# Reading a minibinder's interface with a prolyl isomerase

The surface this binder covers spans several strands and loops and a little helix, mixing exposed backbone with greasy side chains and acidic groups. It belongs to a peptidyl-prolyl cis-trans isomerase from Saprospirales, and the sequence here may be just one domain of the protein.

Target sequence: MIVEEHNVVTLSYELRNGGPEGEVMEIMNVHYPFKFFCGSDQLLPAFEEQLRGLEEGDAFEFVLPPNLAYGEVDPEQILEIPRSLFDEGDESSLENVLVEGNFIVLSDEEGEDFNGKILSWNEEQVKVDFNHAMAGKTLHFKGVVLNIRKATVDELIRKQVVEEDGVRGWDWGVN

Starting 68-residue minibinder: LNREFYSPEEAFAFRYNSRRQRQVLREAAERYGLTKLELVYARTIARHFPDPDEFAEELREIFGGQAR

All structures and changes in binding below come from a computer model, not from experiments. Each mutant is compared with the parent, the best design up to that point, and mutations are always in the binder. The first parent is the starting design, which has no reliably predicted position on the target.

## 1. What do Arg43→Lys, Thr44→Ser and Ile45→Asn do?

The modelled interface deteriorates. These neighbours in the binder's second helix keep a positive charge, lose a methyl group and trade a hydrocarbon for an amide, respectively. Neither design can be placed with confidence, so contacts cannot explain the result.

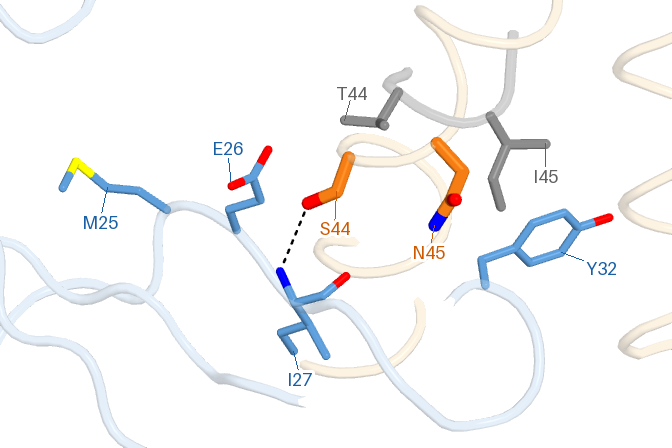
Thr44→Ser and Ile45→Asn, with the old binder overlaid on the new pose, old side chains in gray, new ones in orange, and target Met25, Glu26, Ile27 and Tyr32 in blue. Each close-up shows one of several predicted models, with close polar atoms joined by dashes; a bond that most other predictions lack is treated as absent in the text.

## 2. How do Leu37→Trp, Tyr41→Asn and Ile62→Leu fare?

They also make the modelled interface deteriorate. The second helix gains a bulky ring at one position and loses a ring at another, while a side chain in the third changes its branching. There is still no dependable pose to interpret.

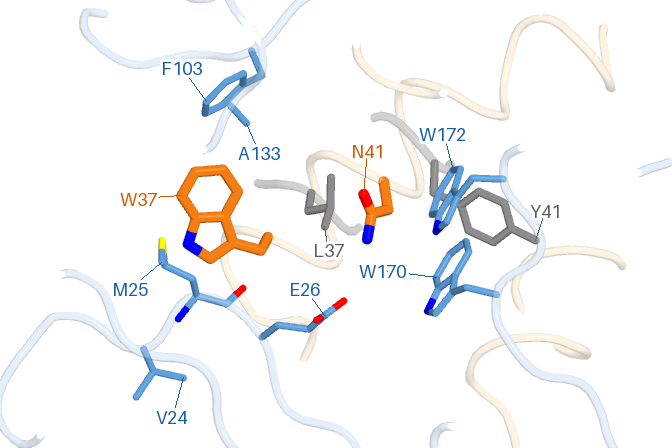
Leu37→Trp and Tyr41→Asn with target Val24, Met25, Glu26 and Phe103, the old binder overlaid on the new pose.

## 3. What comes of Thr44→Ile and Glu58→Met?

The result is a poorer modelled interface. Both mutations replace polar helix residues with hydrophobic ones, but the added greasy surface does not settle the binder on the target.

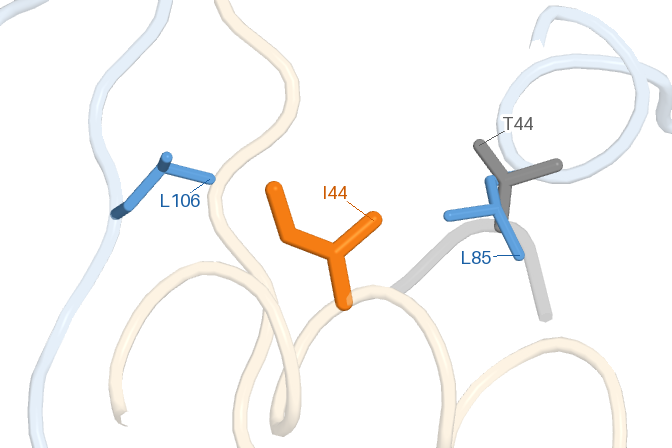
Thr44→Ile with target Leu85 and Leu106, the old binder overlaid on the new pose.

## 4. What about Glu4→Arg with Arg43→Lys?

Again the modelled interface deteriorates, and the starting design remains the parent. One mutation reverses a charge on the binder's strand and the other conserves one on its second helix. With placement so uncertain, the cause is unclear.

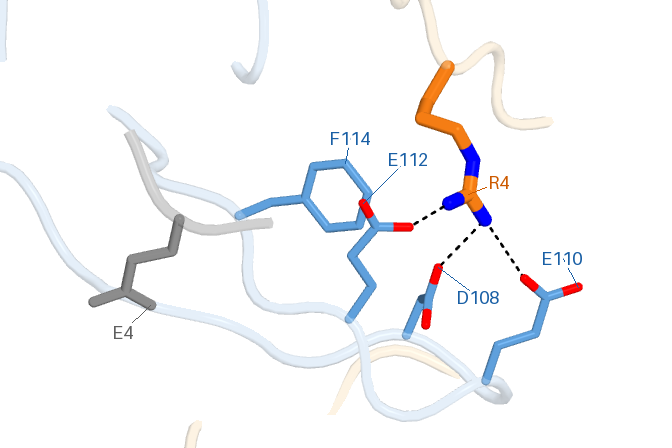
Glu4→Arg with target Asp108, Glu110, Glu112 and Phe114, the old binder overlaid on the new pose.

## 5. What happens with Arg3→Ile, Arg15→Ile and Ile45→Val?

The modelled interface improves greatly, and this mutant becomes the parent. The binder now has a credible pose. On its strand, Ile3 nestles against target Leu85, Phe86 and Leu106. In a loop, Ile15 meets target His132, and on the second helix, Val45 rests against target Tyr32.

Isoleucine favors strands and plausibly suits the hydrophobic patch facing position 3 far better than charged arginine does. Since the mutations arrive together, though, none can take the credit alone.

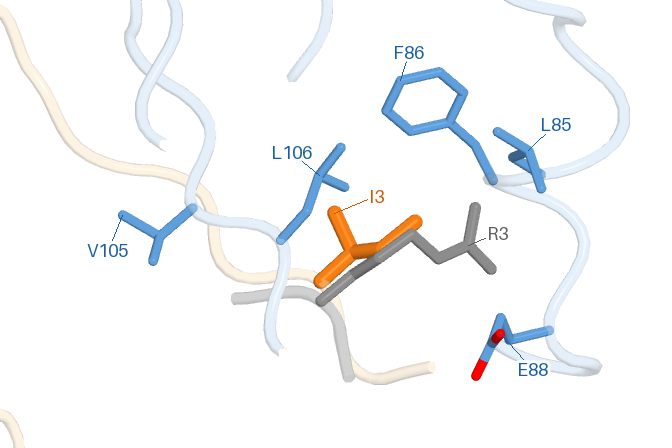
Arg3→Ile with target Leu85, Phe86 and Leu106.

## 6. Where do Pro8→Lys, Ile15→Leu and Arg47→Leu lead?

To a sharp deterioration of the modelled interface. In the parent, Pro8 touches target Gly101, Ile15 touches target His132, and Arg47 lies along target Met28 while forming a salt bridge with target Glu26. The mutant has no reliable pose. Leucine cannot make that salt bridge, which is one possible cause, although either loop mutation could contribute.

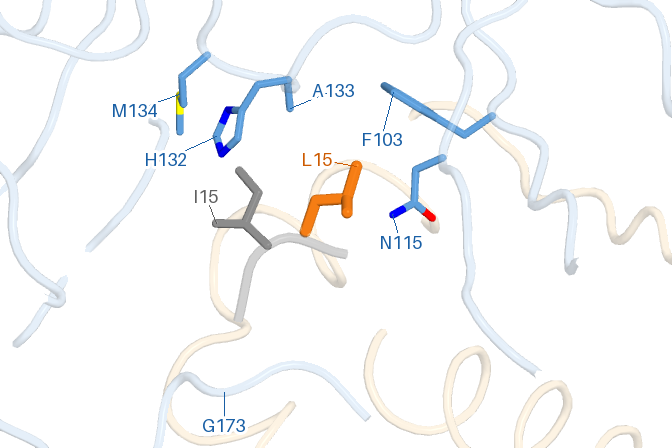
Ile15→Leu with target Phe103, Asn115, His132 and Ala133.

## 7. What is the effect of Tyr41→Met and Glu58→Phe?

The modelled interface deteriorates badly. Both parent residues engage target Tyr32, Tyr41 by packing against it and Glu58, from the third helix, through a hydrogen bond. Removing the ring and the hydrogen-bonding group together may undo the fit around that tyrosine, and the binder's placement becomes uncertain.

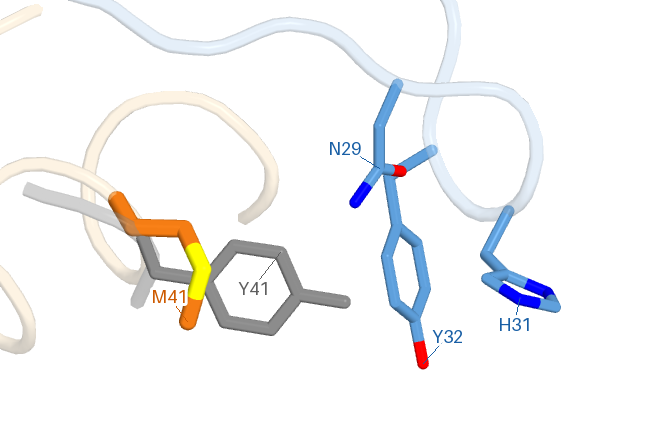
Tyr41→Met with target Asn29, His31 and Tyr32, the mutant overlaid on the parent's pose.

## 8. How do Asn2→Thr and Tyr41→Phe compare with the parent?

The modelled interface improves, and both mutations carry forward. Thr2 keeps the backbone hydrogen bond that asparagine makes with target Ser107. Phe41 still leans on target Tyr32, so that contact needs no hydroxyl at position 41.

Threonine's preference for strands may help, but the contacts do not explain the gain. Indeed, Ile15 loses touch with target His132, and binder Tyr16 gives up a hydrogen bond to target Glu26.

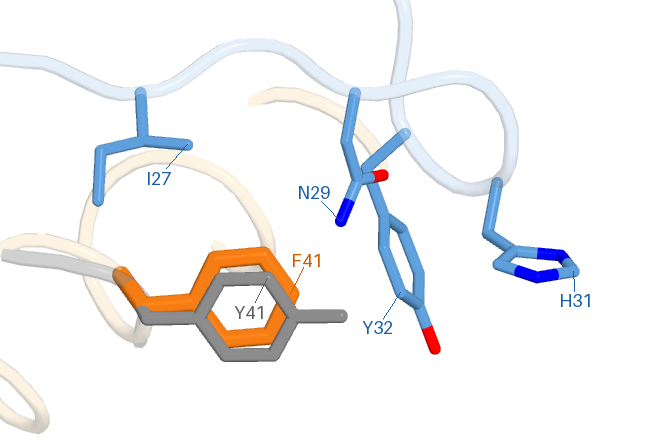
Tyr41→Phe with target Ile27, Asn29, His31 and Tyr32.

## 9. What follows from Leu1→Gln and Phe41→Trp?

A large deterioration of the modelled interface. Leu1 sits against target Leu85, whereas polar Gln1 only grazes target Leu85 and Ser107. Trp41 loses phenylalanine's contact with target Tyr32 and merely brushes target Asn29, suggesting that the larger ring fits poorly.

The disturbance spreads: binder Phe5, Leu37 and Glu58 lose their packing with target Ile118, Val24 and Tyr32, respectively. New contacts from binder Arg47 and Pro50 to target Trp170 evidently do not compensate.

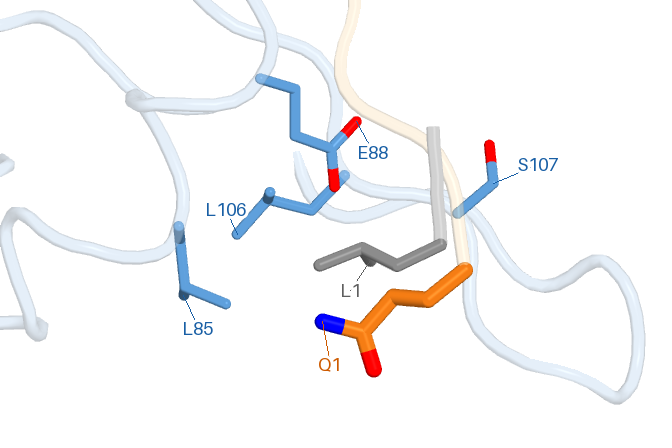
Leu1→Gln with target Leu85, Glu88, Leu106 and Ser107.

## 10. What do His48→Asn and Phe49→Ile change?

The modelled interface deteriorates severely. In the parent, His48 ends the second helix against target Tyr32 and Pro33 and hydrogen bonds to that proline's backbone, while Phe49 also touches the tyrosine. The mutant cannot be placed reliably, perhaps because smaller side chains fail to cover the surface these rings do.

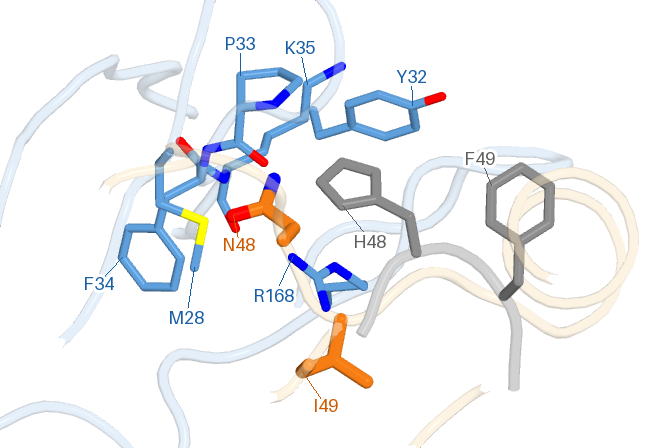
His48→Asn and Phe49→Ile with target Met28, Tyr32 and Pro33, the mutant overlaid on the parent's pose.

## 11. How does the binder respond to Tyr6→Gln and Ala11→Met?

Its modelled interface becomes much poorer, with no trustworthy pose. Tyr6 pairs its backbone with target Phe103 and lies against target Val105, and Ala11 fits against the same phenylalanine. Glutamine could keep the backbone bond but lacks the ring, and methionine may be too long for alanine's space. This mutant cannot separate those explanations.

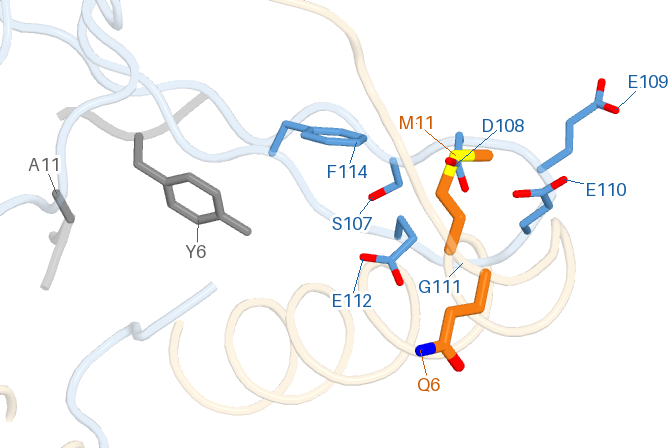
Tyr6→Gln and Ala11→Met with target Ser107, Asp108, Glu109 and Phe114, the mutant overlaid on the parent's pose.

## 12. What results from Glu4→Gln and Phe12→Val?

The modelled interface deteriorates steeply, and the pose is again uncertain. In the parent, Glu4 makes a backbone hydrogen bond with target Val105, and Phe12 reaches from the loop to target Met25. The mutant loses a charge and a ring, but the new residues could in principle keep both contacts, so the reason stays open.

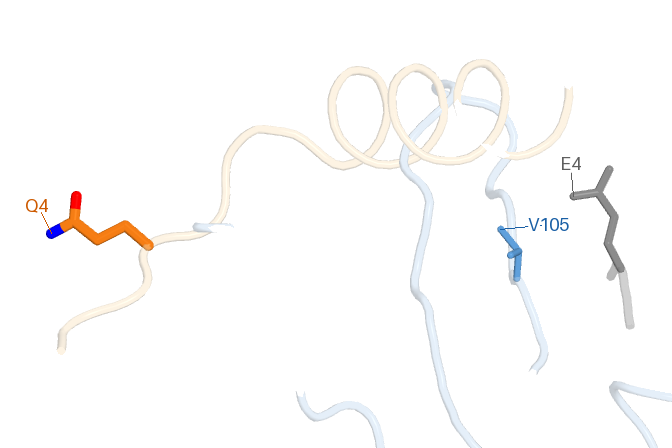
Glu4→Gln with target Val105, the mutant overlaid on the parent's pose.

## 13. And Glu4→Ile with Tyr16→Asp?

Here too the modelled interface deteriorates greatly. Ile4 retains the backbone bond to target Val105. The clearer change is in the loop: Tyr16 lies against target His132 and Ala133 and hydrogen bonds to the alanine's backbone, while Asp16 finds no lasting partner.

A short, charged side chain seems a poor substitute there, though losing Glu4 may also matter. Elsewhere, binder Arg19 gains a salt bridge with target Asp113, and binder Phe5 parts from target Ile118.

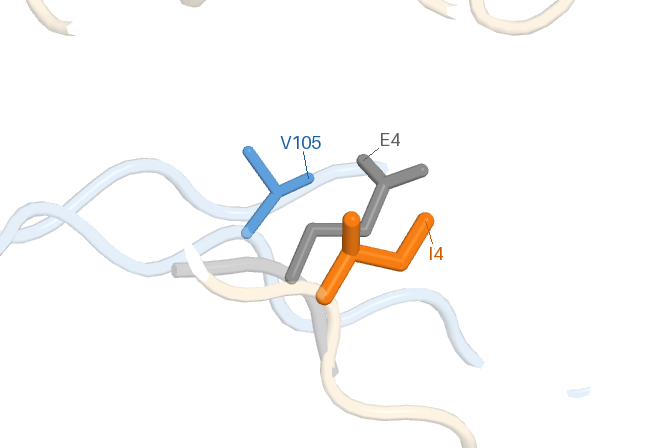
Glu4→Ile with target Val105.

## 14. What do Pro8→Ala and Asn17→Leu bring?

The modelled interface improves, making this mutant the parent. Ala8 keeps the contact with target Gly101 and adds a backbone hydrogen bond to target Asn102. Unlike proline, alanine has a backbone NH and some freedom to rotate, either of which might allow that bond.

Leu17, like the asparagine it replaces, only skims target Asp113, but it could act on the loop's shape. The gain comes despite binder Phe5 losing contact with target Ile118.

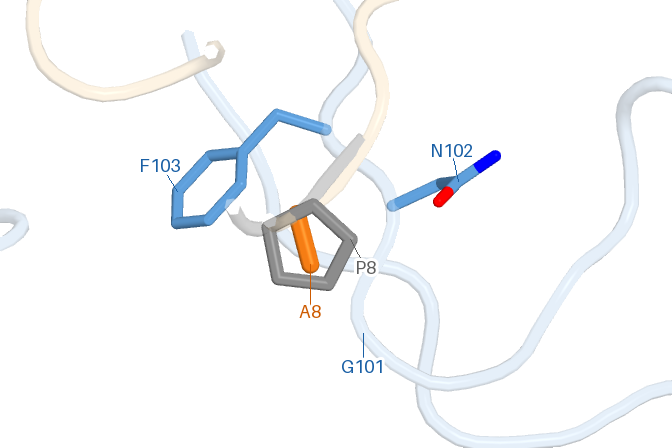
Pro8→Ala with target Gly101, Asn102 and Phe103.

## 15. How do Ala8→Pro, Tyr16→Pro and Val45→Ile play out?

The modelled interface deteriorates heavily. Pro8 loses the hydrogen bond to target Asn102. Pro16 gives up tyrosine's contacts with target Asn115, His132 and Ala133 and scarcely reaches target Asp171 and Gly173. Ile45 still meets target Tyr32.

Binder Ile3 also slips from target Ile104, and Ile15 from target Phe103 and Asn115. Earlier parents dock with Pro8, so Tyr16→Pro is a reasonable suspect, though it is not tested alone.

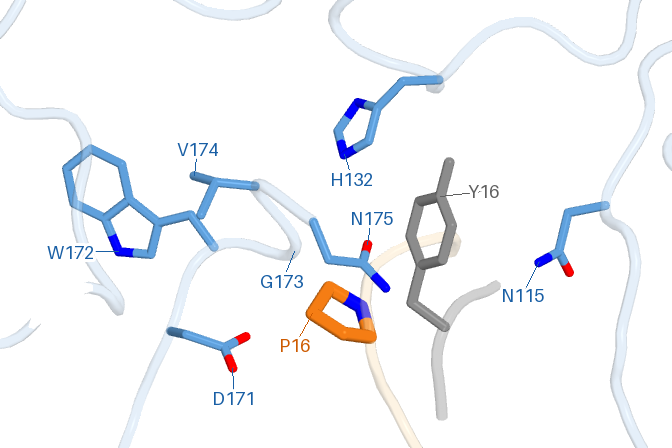
Tyr16→Pro with target Asn115, His132, Asp171 and Gly173.

## 16. What happens with Phe12→Ala and His48→Asn?

This pair makes the modelled interface deteriorate. Ala12 still touches target Met25 but no longer reaches target Ala133 or Met134. Asn48 stays against target Tyr32 while losing both the packing and the hydrogen bond with target Pro33.

Binder Ile15 and Tyr16 also lose target Asn115 and His132, respectively, although Val40 picks up target Val24. Thinner coverage at both mutated sites probably accounts for the decline.

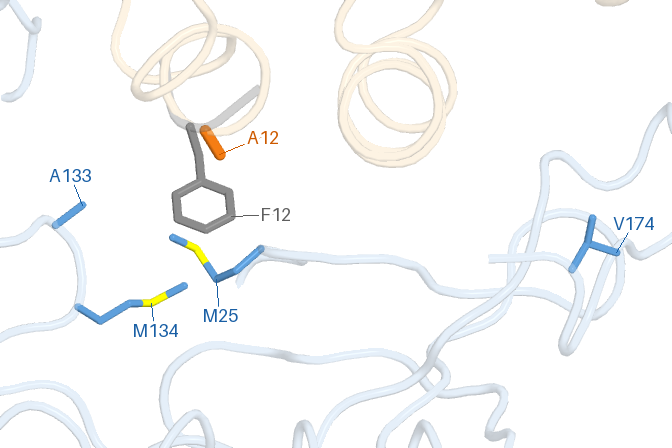
Phe12→Ala with target Met25, Ala133 and Met134.

## 17. What is the effect of Ala11→Gly and Phe12→Val?

The modelled interface is essentially unchanged, and the parent stays. Gly11 retains only a trace of alanine's contact with target Phe103, and Val12 keeps target Met25 but loses target Ala133 and Met134. Binder Ile3 loses target Ile104.

Meanwhile, binder Ile15 gains packing with target Val105 and a backbone hydrogen bond to target Asn115, which may offset the losses. Valine is therefore tolerable at position 12 here, hinting that mutant 12 suffers from Glu4→Gln or from its different background.

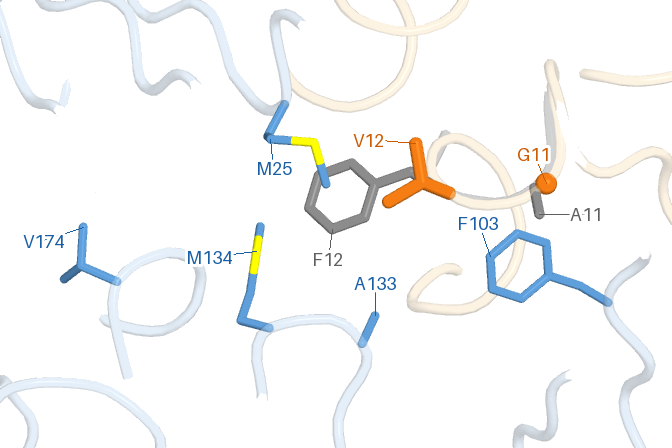
Phe12→Val and Ala11→Gly with target Met25, Phe103, Ala133 and Met134.

## What this target wants

The best design is mutant 14, whose modelled interface is confidently predicted and far better than the starting design's. It carries Asn2→Thr, Arg3→Ile, Pro8→Ala, Arg15→Ile, Asn17→Leu, Tyr41→Phe and Ile45→Val.

Its sequence: LTIEFYSAEEAFAFIYLSRRQRQVLREAAERYGLTKLELVFARTVARHFPDPDEFAEELREIFGGQAR

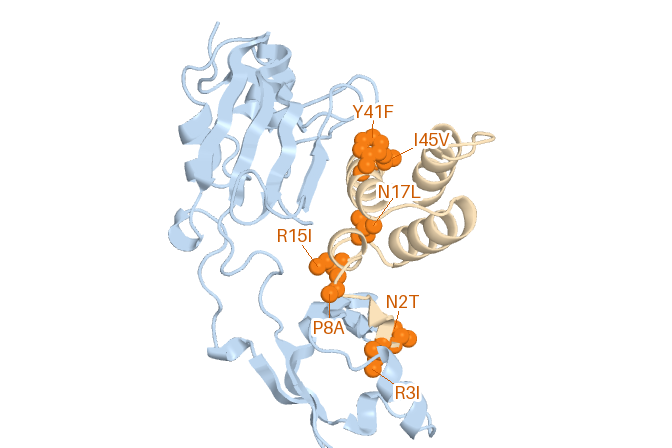
The whole final complex, with the target in pale blue, the binder in pale orange and side chains that differ from the start as orange spheres.

The predictions favor a binder strand whose backbone, at positions 2, 4 and 6, pairs with target Ser107, Val105 and Phe103. Hydrophobic side chains at binder positions 1, 3 and 5 cover the patch around target Leu85, Phe86 and Ile104. In the binder's following loop, the favored residues are alanine at 8, something small at 11, hydrophobic residues at 12 and 15, and tyrosine at 16 to meet target His132 and Ala133.

On the helical side, the predictions favor surrounding target Tyr32 with binder Phe41, Val45, His48, Ile62 and a hydrogen-bonding Glu58, while binder Leu37, Val40 and Thr44 cover target Ile27. Positive side chains answer the acidic groups: binder Arg43 and Arg47 pair with target Glu26, Lys36 with target Glu23, and Arg22 with target Asp113.

The predictions disfavor designs with polar or charged residues at binder positions 1 and 3, tryptophan or a nonaromatic residue at 41, or replacements for Glu4, Tyr6, Tyr16, Arg47, His48 or Glu58. Every mutant combines mutations, so these preferences are inferences about individual positions, and whether any design really binds remains unknown.